# Ranking minibinder variants against a YlxR family protein

The target is a YlxR family protein from an unclassified Spiroplasma.

Target sequence: MAKQKLVYRQCIVTKVVVLRSELIRVVKTKQEQVLVDLNYCLAGKGAYVKREVAIIEKMQKKQLLEKIFKTQIVDNIYLLLLKVVKEQEHSN

Starting binder, the first reference: NPERRMRKLAYRALLRNWDAQIEIIRDRMAAGEGDDPEEDQASLEKTEQQRAEIQRKLEADEAADAADQ

Every structure and binding outcome here comes from computation, not measurement.

## 1. Arg16→Lys and Asn17→Gln

Problem: Binder Arg16 grazes target Asn76, while binder Asn17 hydrogen-bonds to the target's Val36 backbone and rests against Val36 and Leu80. Are Arg16→Lys and Asn17→Gln likely to strengthen binding?

Solution: No, predicted binding is far weaker, so the reference stays. No reliable pose emerges. The longer glutamine may misplace its amide, though neither change is isolated.

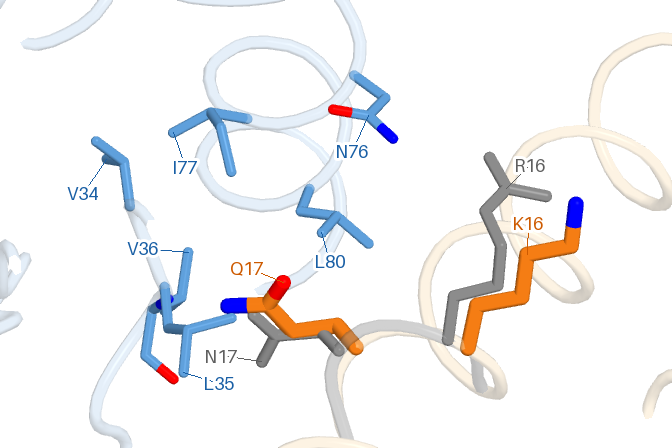
Arg16→Lys and Asn17→Gln near target Val36, Asn76 and Leu80, with old side chains gray, new ones orange and target residues blue. Dashes in these pictures mark polar contacts in a single prediction; the text goes by what most predictions agree on, which may be fewer bonds.

## 2. Asn17→Ile

Problem: Asn17→Ile replaces the amide bonded to target Val36 with a branched hydrocarbon. Would this variant be preferred over the reference?

Solution: No, the reference is predicted to bind far better. The variant cannot be placed confidently, plausibly because isoleucine's side chain cannot hydrogen-bond.

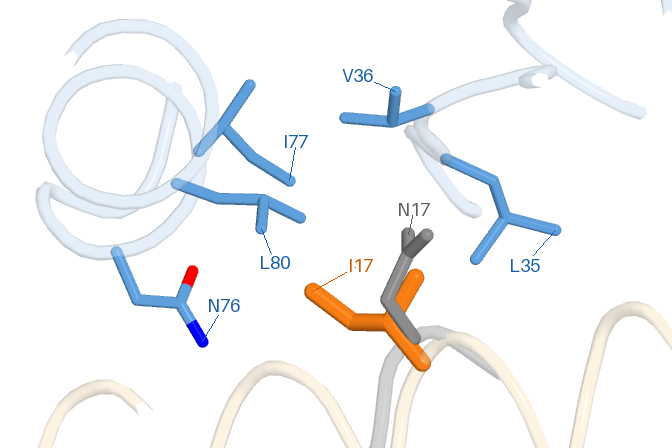
Asn17→Ile beside target Val36 and Leu80.

## 3. Asn17→Tyr

Problem: Asn17→Tyr puts an aromatic ring where asparagine meets target Val36 and Leu80. Does it sacrifice predicted binding strength?

Solution: Yes, the computed loss is large, and the pose is uncertain. Tyrosine can hydrogen-bond, but its hydroxyl probably reaches too far to replace the amide.

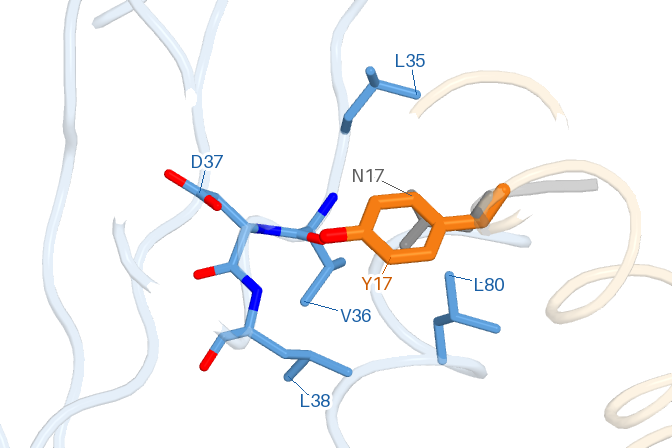
Asn17→Tyr laid onto the reference pose, near target Val36, Leu38 and Leu80.

## 4. Arg28→Trp and Lys46→Tyr

Problem: Binder Arg28, on helix 1, hydrogen-bonds to the target's Cys41 backbone; binder Lys46, on helix 2, lies against target Asn39. Are Arg28→Trp and Lys46→Tyr likely to strengthen binding?

Solution: No, they are predicted to weaken it greatly, leaving no dependable pose. Rigid rings may fit this target loop less well than flexible side chains.

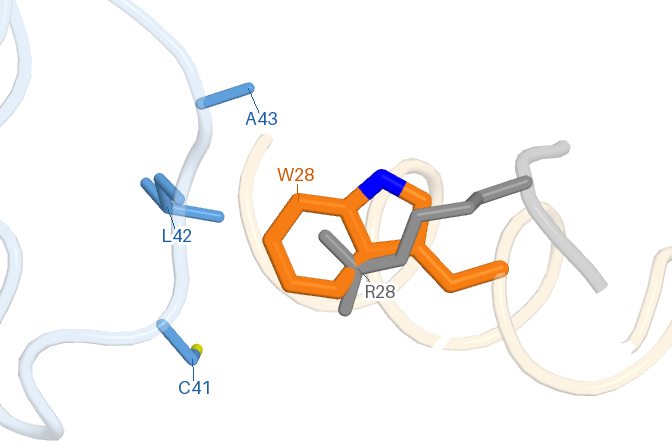
Arg28→Trp near target Cys41, Leu42 and Ala43.

## 5. Arg7→Leu and Ala13→Gln

Problem: Binder Arg7 brushes target Lys83, and binder Ala13 sits against target Asn76. Would the variant with Arg7→Leu and Ala13→Gln be preferred?

Solution: No, the reference is expected to bind better. Leu7 still brushes target Lys83, while Gln13 hydrogen-bonds to target Asn76 and also reaches target Leu80. These contacts do not explain the loss.

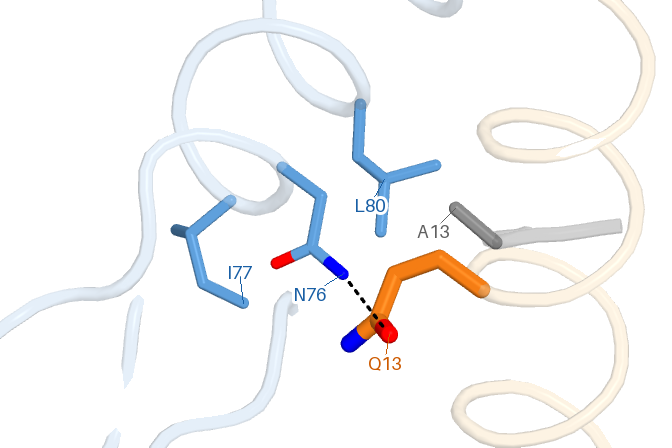
Ala13→Gln beside target Asn76 and Leu80.

## 6. Arg28→Val and Lys57→Ala

Problem: Binder Arg28 bonds to the target's Cys41 backbone, and binder Lys57 forms a salt bridge with target Glu87. Do Arg28→Val and Lys57→Ala sacrifice predicted strength?

Solution: Yes, modelled strength falls. Neither new residue keeps steady contact, although binder Ile24 gains target Thr29. Either lost polar interaction could be responsible.

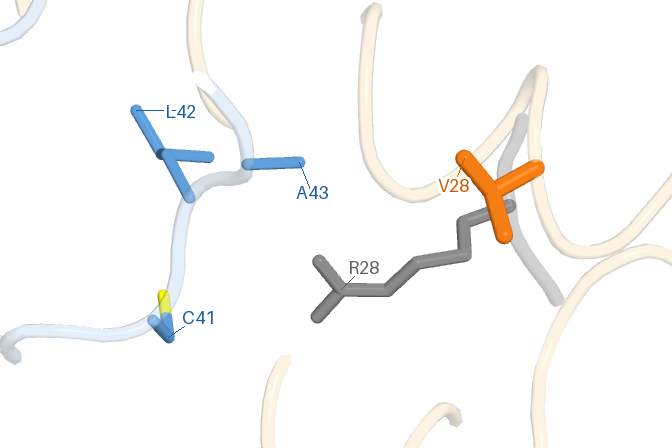
Arg28→Val near target Cys41, Leu42 and Ala43.

## 7. Arg16→His and Asn17→Met

Problem: Binder Arg16 skims target Asn76, and binder Asn17 bonds to target Val36. Are Arg16→His and Asn17→Met likely to strengthen binding?

Solution: No, computed binding drops sharply, with no trustworthy pose. Methionine's flexibility probably cannot make up for the missing amide, though histidine may contribute.

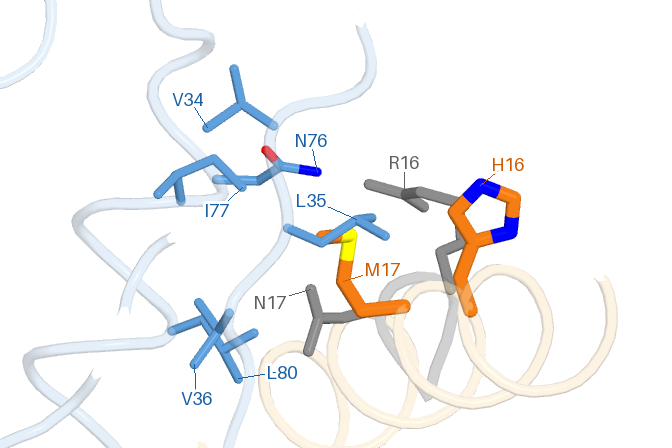
Arg16→His and Asn17→Met near target Val36, Asn76 and Leu80.

## 8. Trp18→Leu and Gln50→His

Problem: Binder Trp18 leans on target Leu38, and binder Gln50 hydrogen-bonds to target Asn39. Would Trp18→Leu with Gln50→His be preferred?

Solution: No, predictions favor the reference. Leu18 keeps the packing, but His50 loses the hydrogen bond and only grazes target Leu38. That missing bond is the likelier cause.

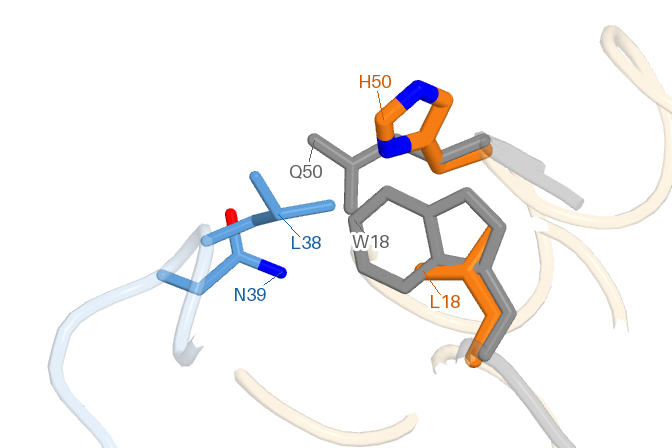
Trp18→Leu and Gln50→His beside target Leu38 and Asn39.

## 9. Gln21→Met and Asp27→Thr

Problem: Binder Gln21 hydrogen-bonds to the target's Val36 backbone and touches target Leu42; binder Asp27 has no steady partner. Do Gln21→Met and Asp27→Thr sacrifice predicted strength?

Solution: No, predicted strength improves, and this variant becomes the reference. Met21 lies against target Asp37, while Thr27 makes no lasting contact. Methionine may be easier to bury than an amide, but the changes are not tested separately.

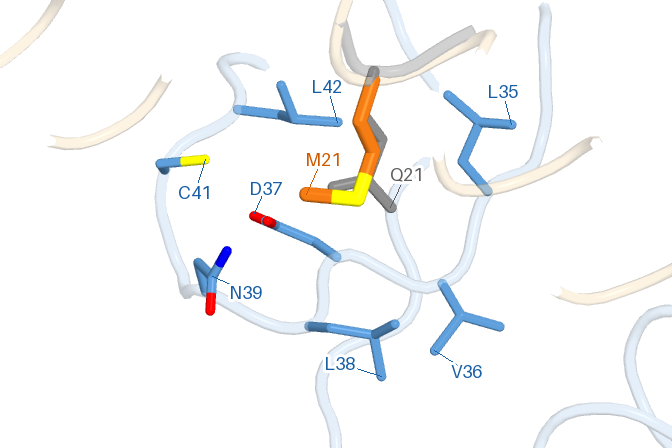
Gln21→Met near target Val36, Asp37 and Leu42.

## 10. Asn17→Tyr

Problem: With Met21 in place, binder Asn17 still bonds to target Val36 and touches target Leu80. Is Asn17→Tyr likely to strengthen binding here?

Solution: No, predicted binding is again far weaker, without a reliable pose. The small amide appears just as necessary in this background.

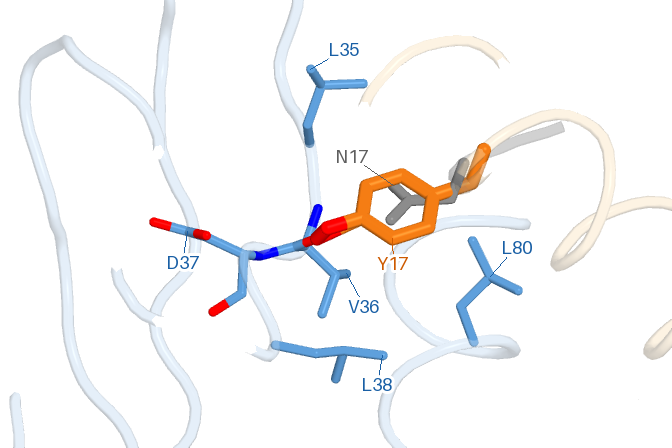
Asn17→Tyr near target Val36, Asp37 and Leu80.

## 11. Leu9→Ile

Problem: Binder Leu9 makes no consistent target contact. Would the Leu9→Ile variant be preferred?

Solution: No; predicted binding is about equal, and Leu9 stays. Ile9 only skims target Leu79, suggesting a peripheral position.

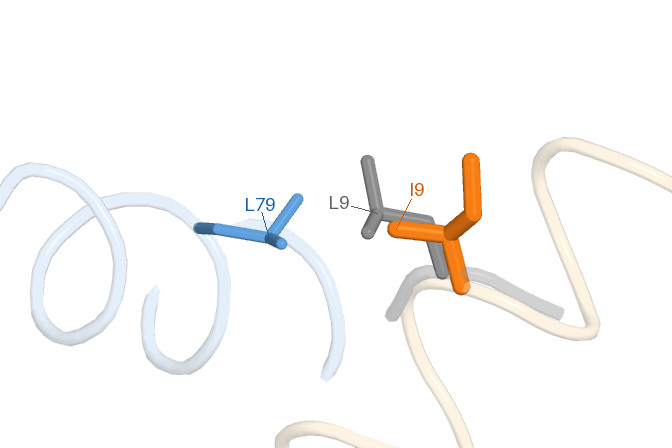
Leu9→Ile near target Leu79.

## 12. Leu14→Ile and Lys46→Leu

Problem: Binder Leu14 and Lys46 rest against target Leu80 and Asn39, respectively. Do Leu14→Ile and Lys46→Leu sacrifice predicted strength?

Solution: Yes, computed strength declines. Both contacts persist and Ile14 adds target Lys83, so contacts alone offer no explanation.

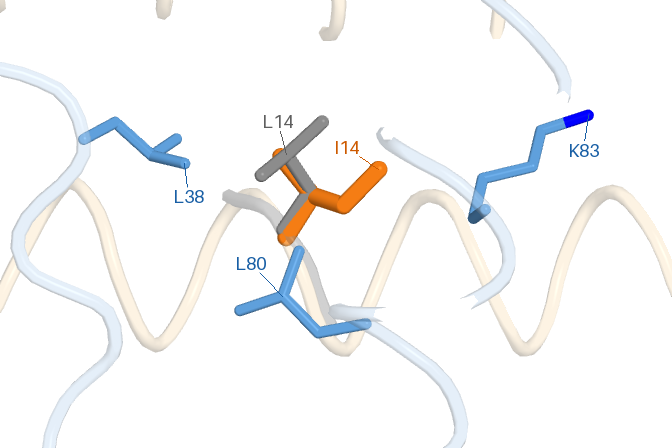
Leu14→Ile beside target Leu38, Leu80 and Lys83.

## 13. Ala10→Ile and Ala13→Ile

Problem: In the current reference, binder Ala10 and Ala13 meet target Lys83 and Leu80, respectively. Are Ala10→Ile and Ala13→Ile likely to strengthen binding?

Solution: Yes, predicted binding improves, and both changes join the reference. Ile10 keeps target Lys83, Ile13 meets target Asn76, and binder Tyr11 loses its contact with target Lys83. Larger nonpolar side chains may fill the space along this target helix better.

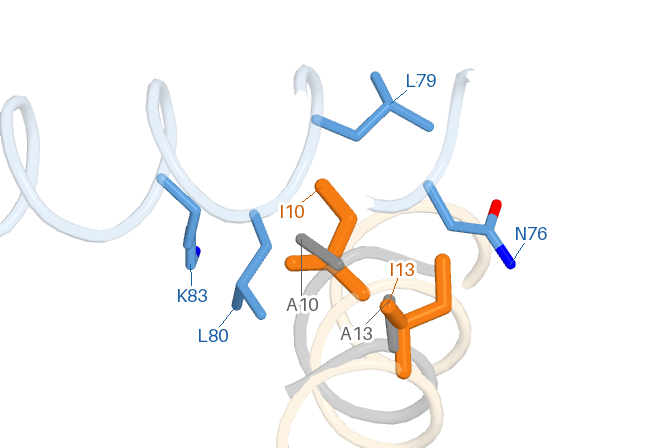
Ala10→Ile and Ala13→Ile facing target Asn76, Leu80 and Lys83.

## 14. Leu14→Trp and Gln50→Leu

Problem: Binder Leu14 touches target Leu80, and binder Gln50 bonds to target Asn39. Would Leu14→Trp with Gln50→Leu be preferred?

Solution: No, the reference is modelled to bind better. Trp14 spreads across target Leu38, Leu80, Lys83, Val84 and Glu87, and binder Ile24 gains target Thr29. However, Leu50 merely brushes target Asn39, and binder Lys46 loses it. Loosening that loop contact may outweigh the added packing.

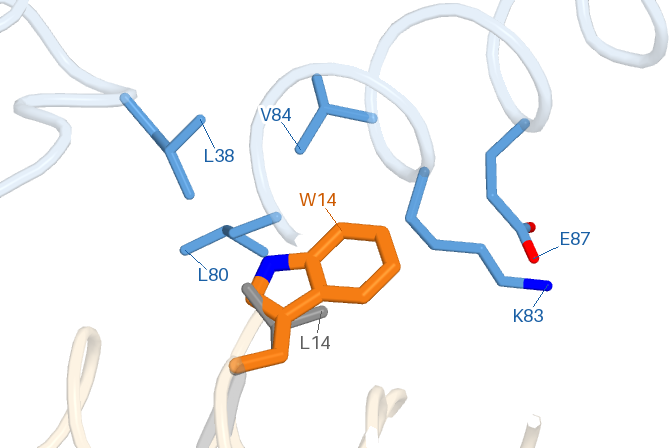
Leu14→Trp among target Leu38, Leu80, Lys83, Val84 and Glu87.

## 15. Ser43→Phe

Problem: Binder Ser43, on helix 2, sits against target Cys41. Does Ser43→Phe sacrifice predicted strength?

Solution: No, expected strength is roughly preserved, and Ser43 stays. Phe43 meets the same residue, so its ring seems tolerated but adds little.

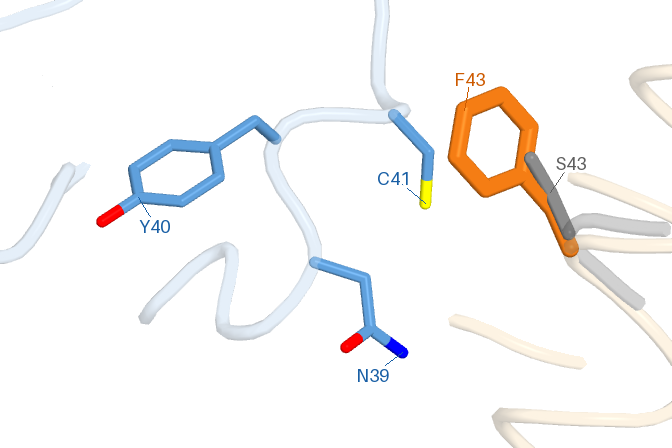
Ser43→Phe beside target Asn39, Tyr40 and Cys41.

## 16. Arg7→Gln and Ala20→His

Problem: Binder Arg7 now lacks steady contact, while binder Ala20 touches target Leu35. Are Arg7→Gln and Ala20→His likely to strengthen binding?

Solution: No, they are predicted to be about neutral and are not kept. Gln7 grazes target Lys83 and His20 retains target Leu35, suggesting spare room beside that strand.

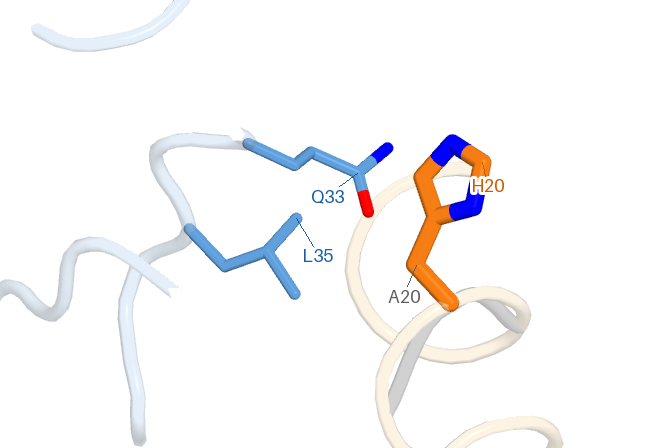
Ala20→His near target Gln33 and Leu35.

## 17. Trp18→Leu

Problem: Binder Trp18 still leans on target Leu38. Would Trp18→Leu alone be preferred?

Solution: Yes, it is predicted to bind better and becomes the reference. Leu18 touches the same partner, perhaps with an easier fit. This points to Gln50→His as the liability in variant 8, although the backgrounds differ.

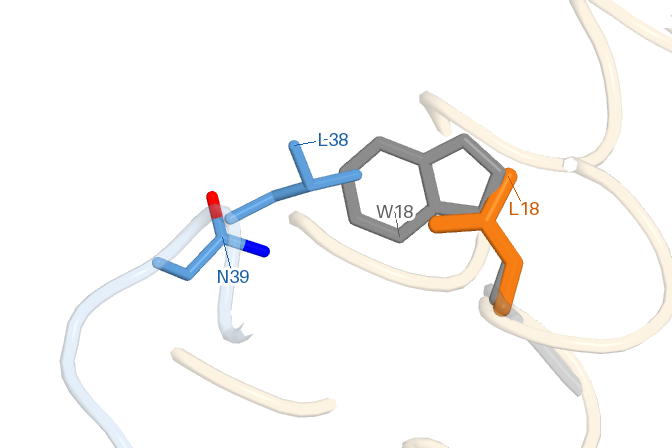
Trp18→Leu beside target Leu38 and Asn39.

## 18. Ile25→Arg and Arg28→Tyr

Problem: Binder Ile25 presses against target Cys41, whose backbone bonds to binder Arg28. Do Ile25→Arg and Arg28→Tyr sacrifice predicted strength?

Solution: Yes, computed strength falls greatly. Arg25 and Tyr28 touch target Cys41 and Ala43, respectively, and hydrogen-bond to their backbones. Binder Met21 gains target Leu38 and Leu42, while binder Ser43 loses target Cys41. The contacts do not explain so large a drop; burying arginine's charge might contribute.

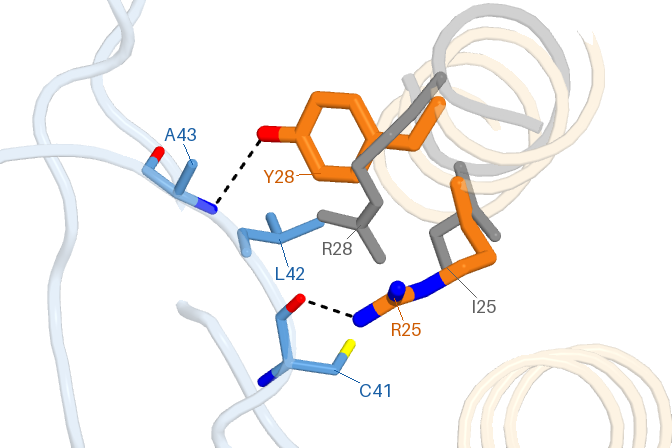
Ile25→Arg and Arg28→Tyr near target Cys41, Leu42 and Ala43.

## What the predictions favor

Variant 17 is the best overall, with a confidently modelled interface and far better predicted binding than the start. It carries Ala10→Ile, Ala13→Ile, Trp18→Leu, Gln21→Met and Asp27→Thr.

Final sequence: NPERRMRKLIYRILLRNLDAMIEIIRTRMAAGEGDDPEEDQASLEKTEQQRAEIQRKLEADEAADAADQ

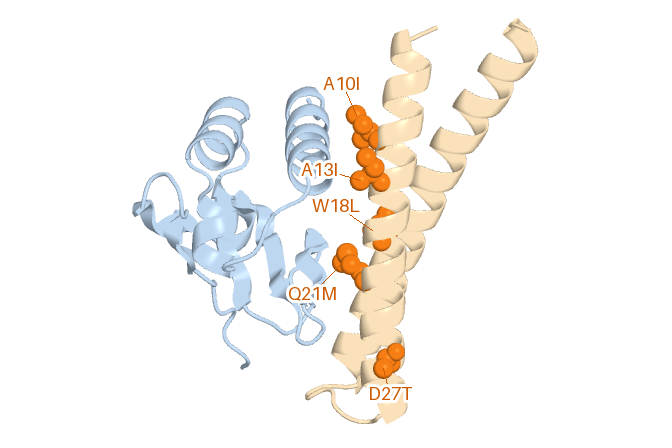
The final complex, with the target pale blue, the binder pale orange and side chains that differ from the start as orange spheres.

The predictions favor a few well-placed hydrogen bonds amid nonpolar packing. The clearest preference is for binder Asn17, which bonds to the target's Val36 backbone. Binder Arg28 at the target's Cys41 backbone and binder Gln50 at target Asn39 also appear worth keeping, though both are changed only alongside other residues. Binder Thr47 bonds to target Asn39 too, but is untested.

For packing, the predictions favor aliphatic side chains on helix 1: Ile10, Ile13 and Leu14 along target Asn76, Leu80 and Lys83; Leu18 on target Leu38; Met21 on target Asp37; and Ile24 and Ile25 on target Leu42 and Cys41. Only Leu18's benefit is isolated. Binder positions 9, 20 and 43 tolerate the changes tried.

The predictions argue against replacing binder Asn17, giving up the hydrogen bonds to the target loop, or combining a charge at binder position 25 with a ring at 28. Extra contacts alone do not ensure better predicted binding.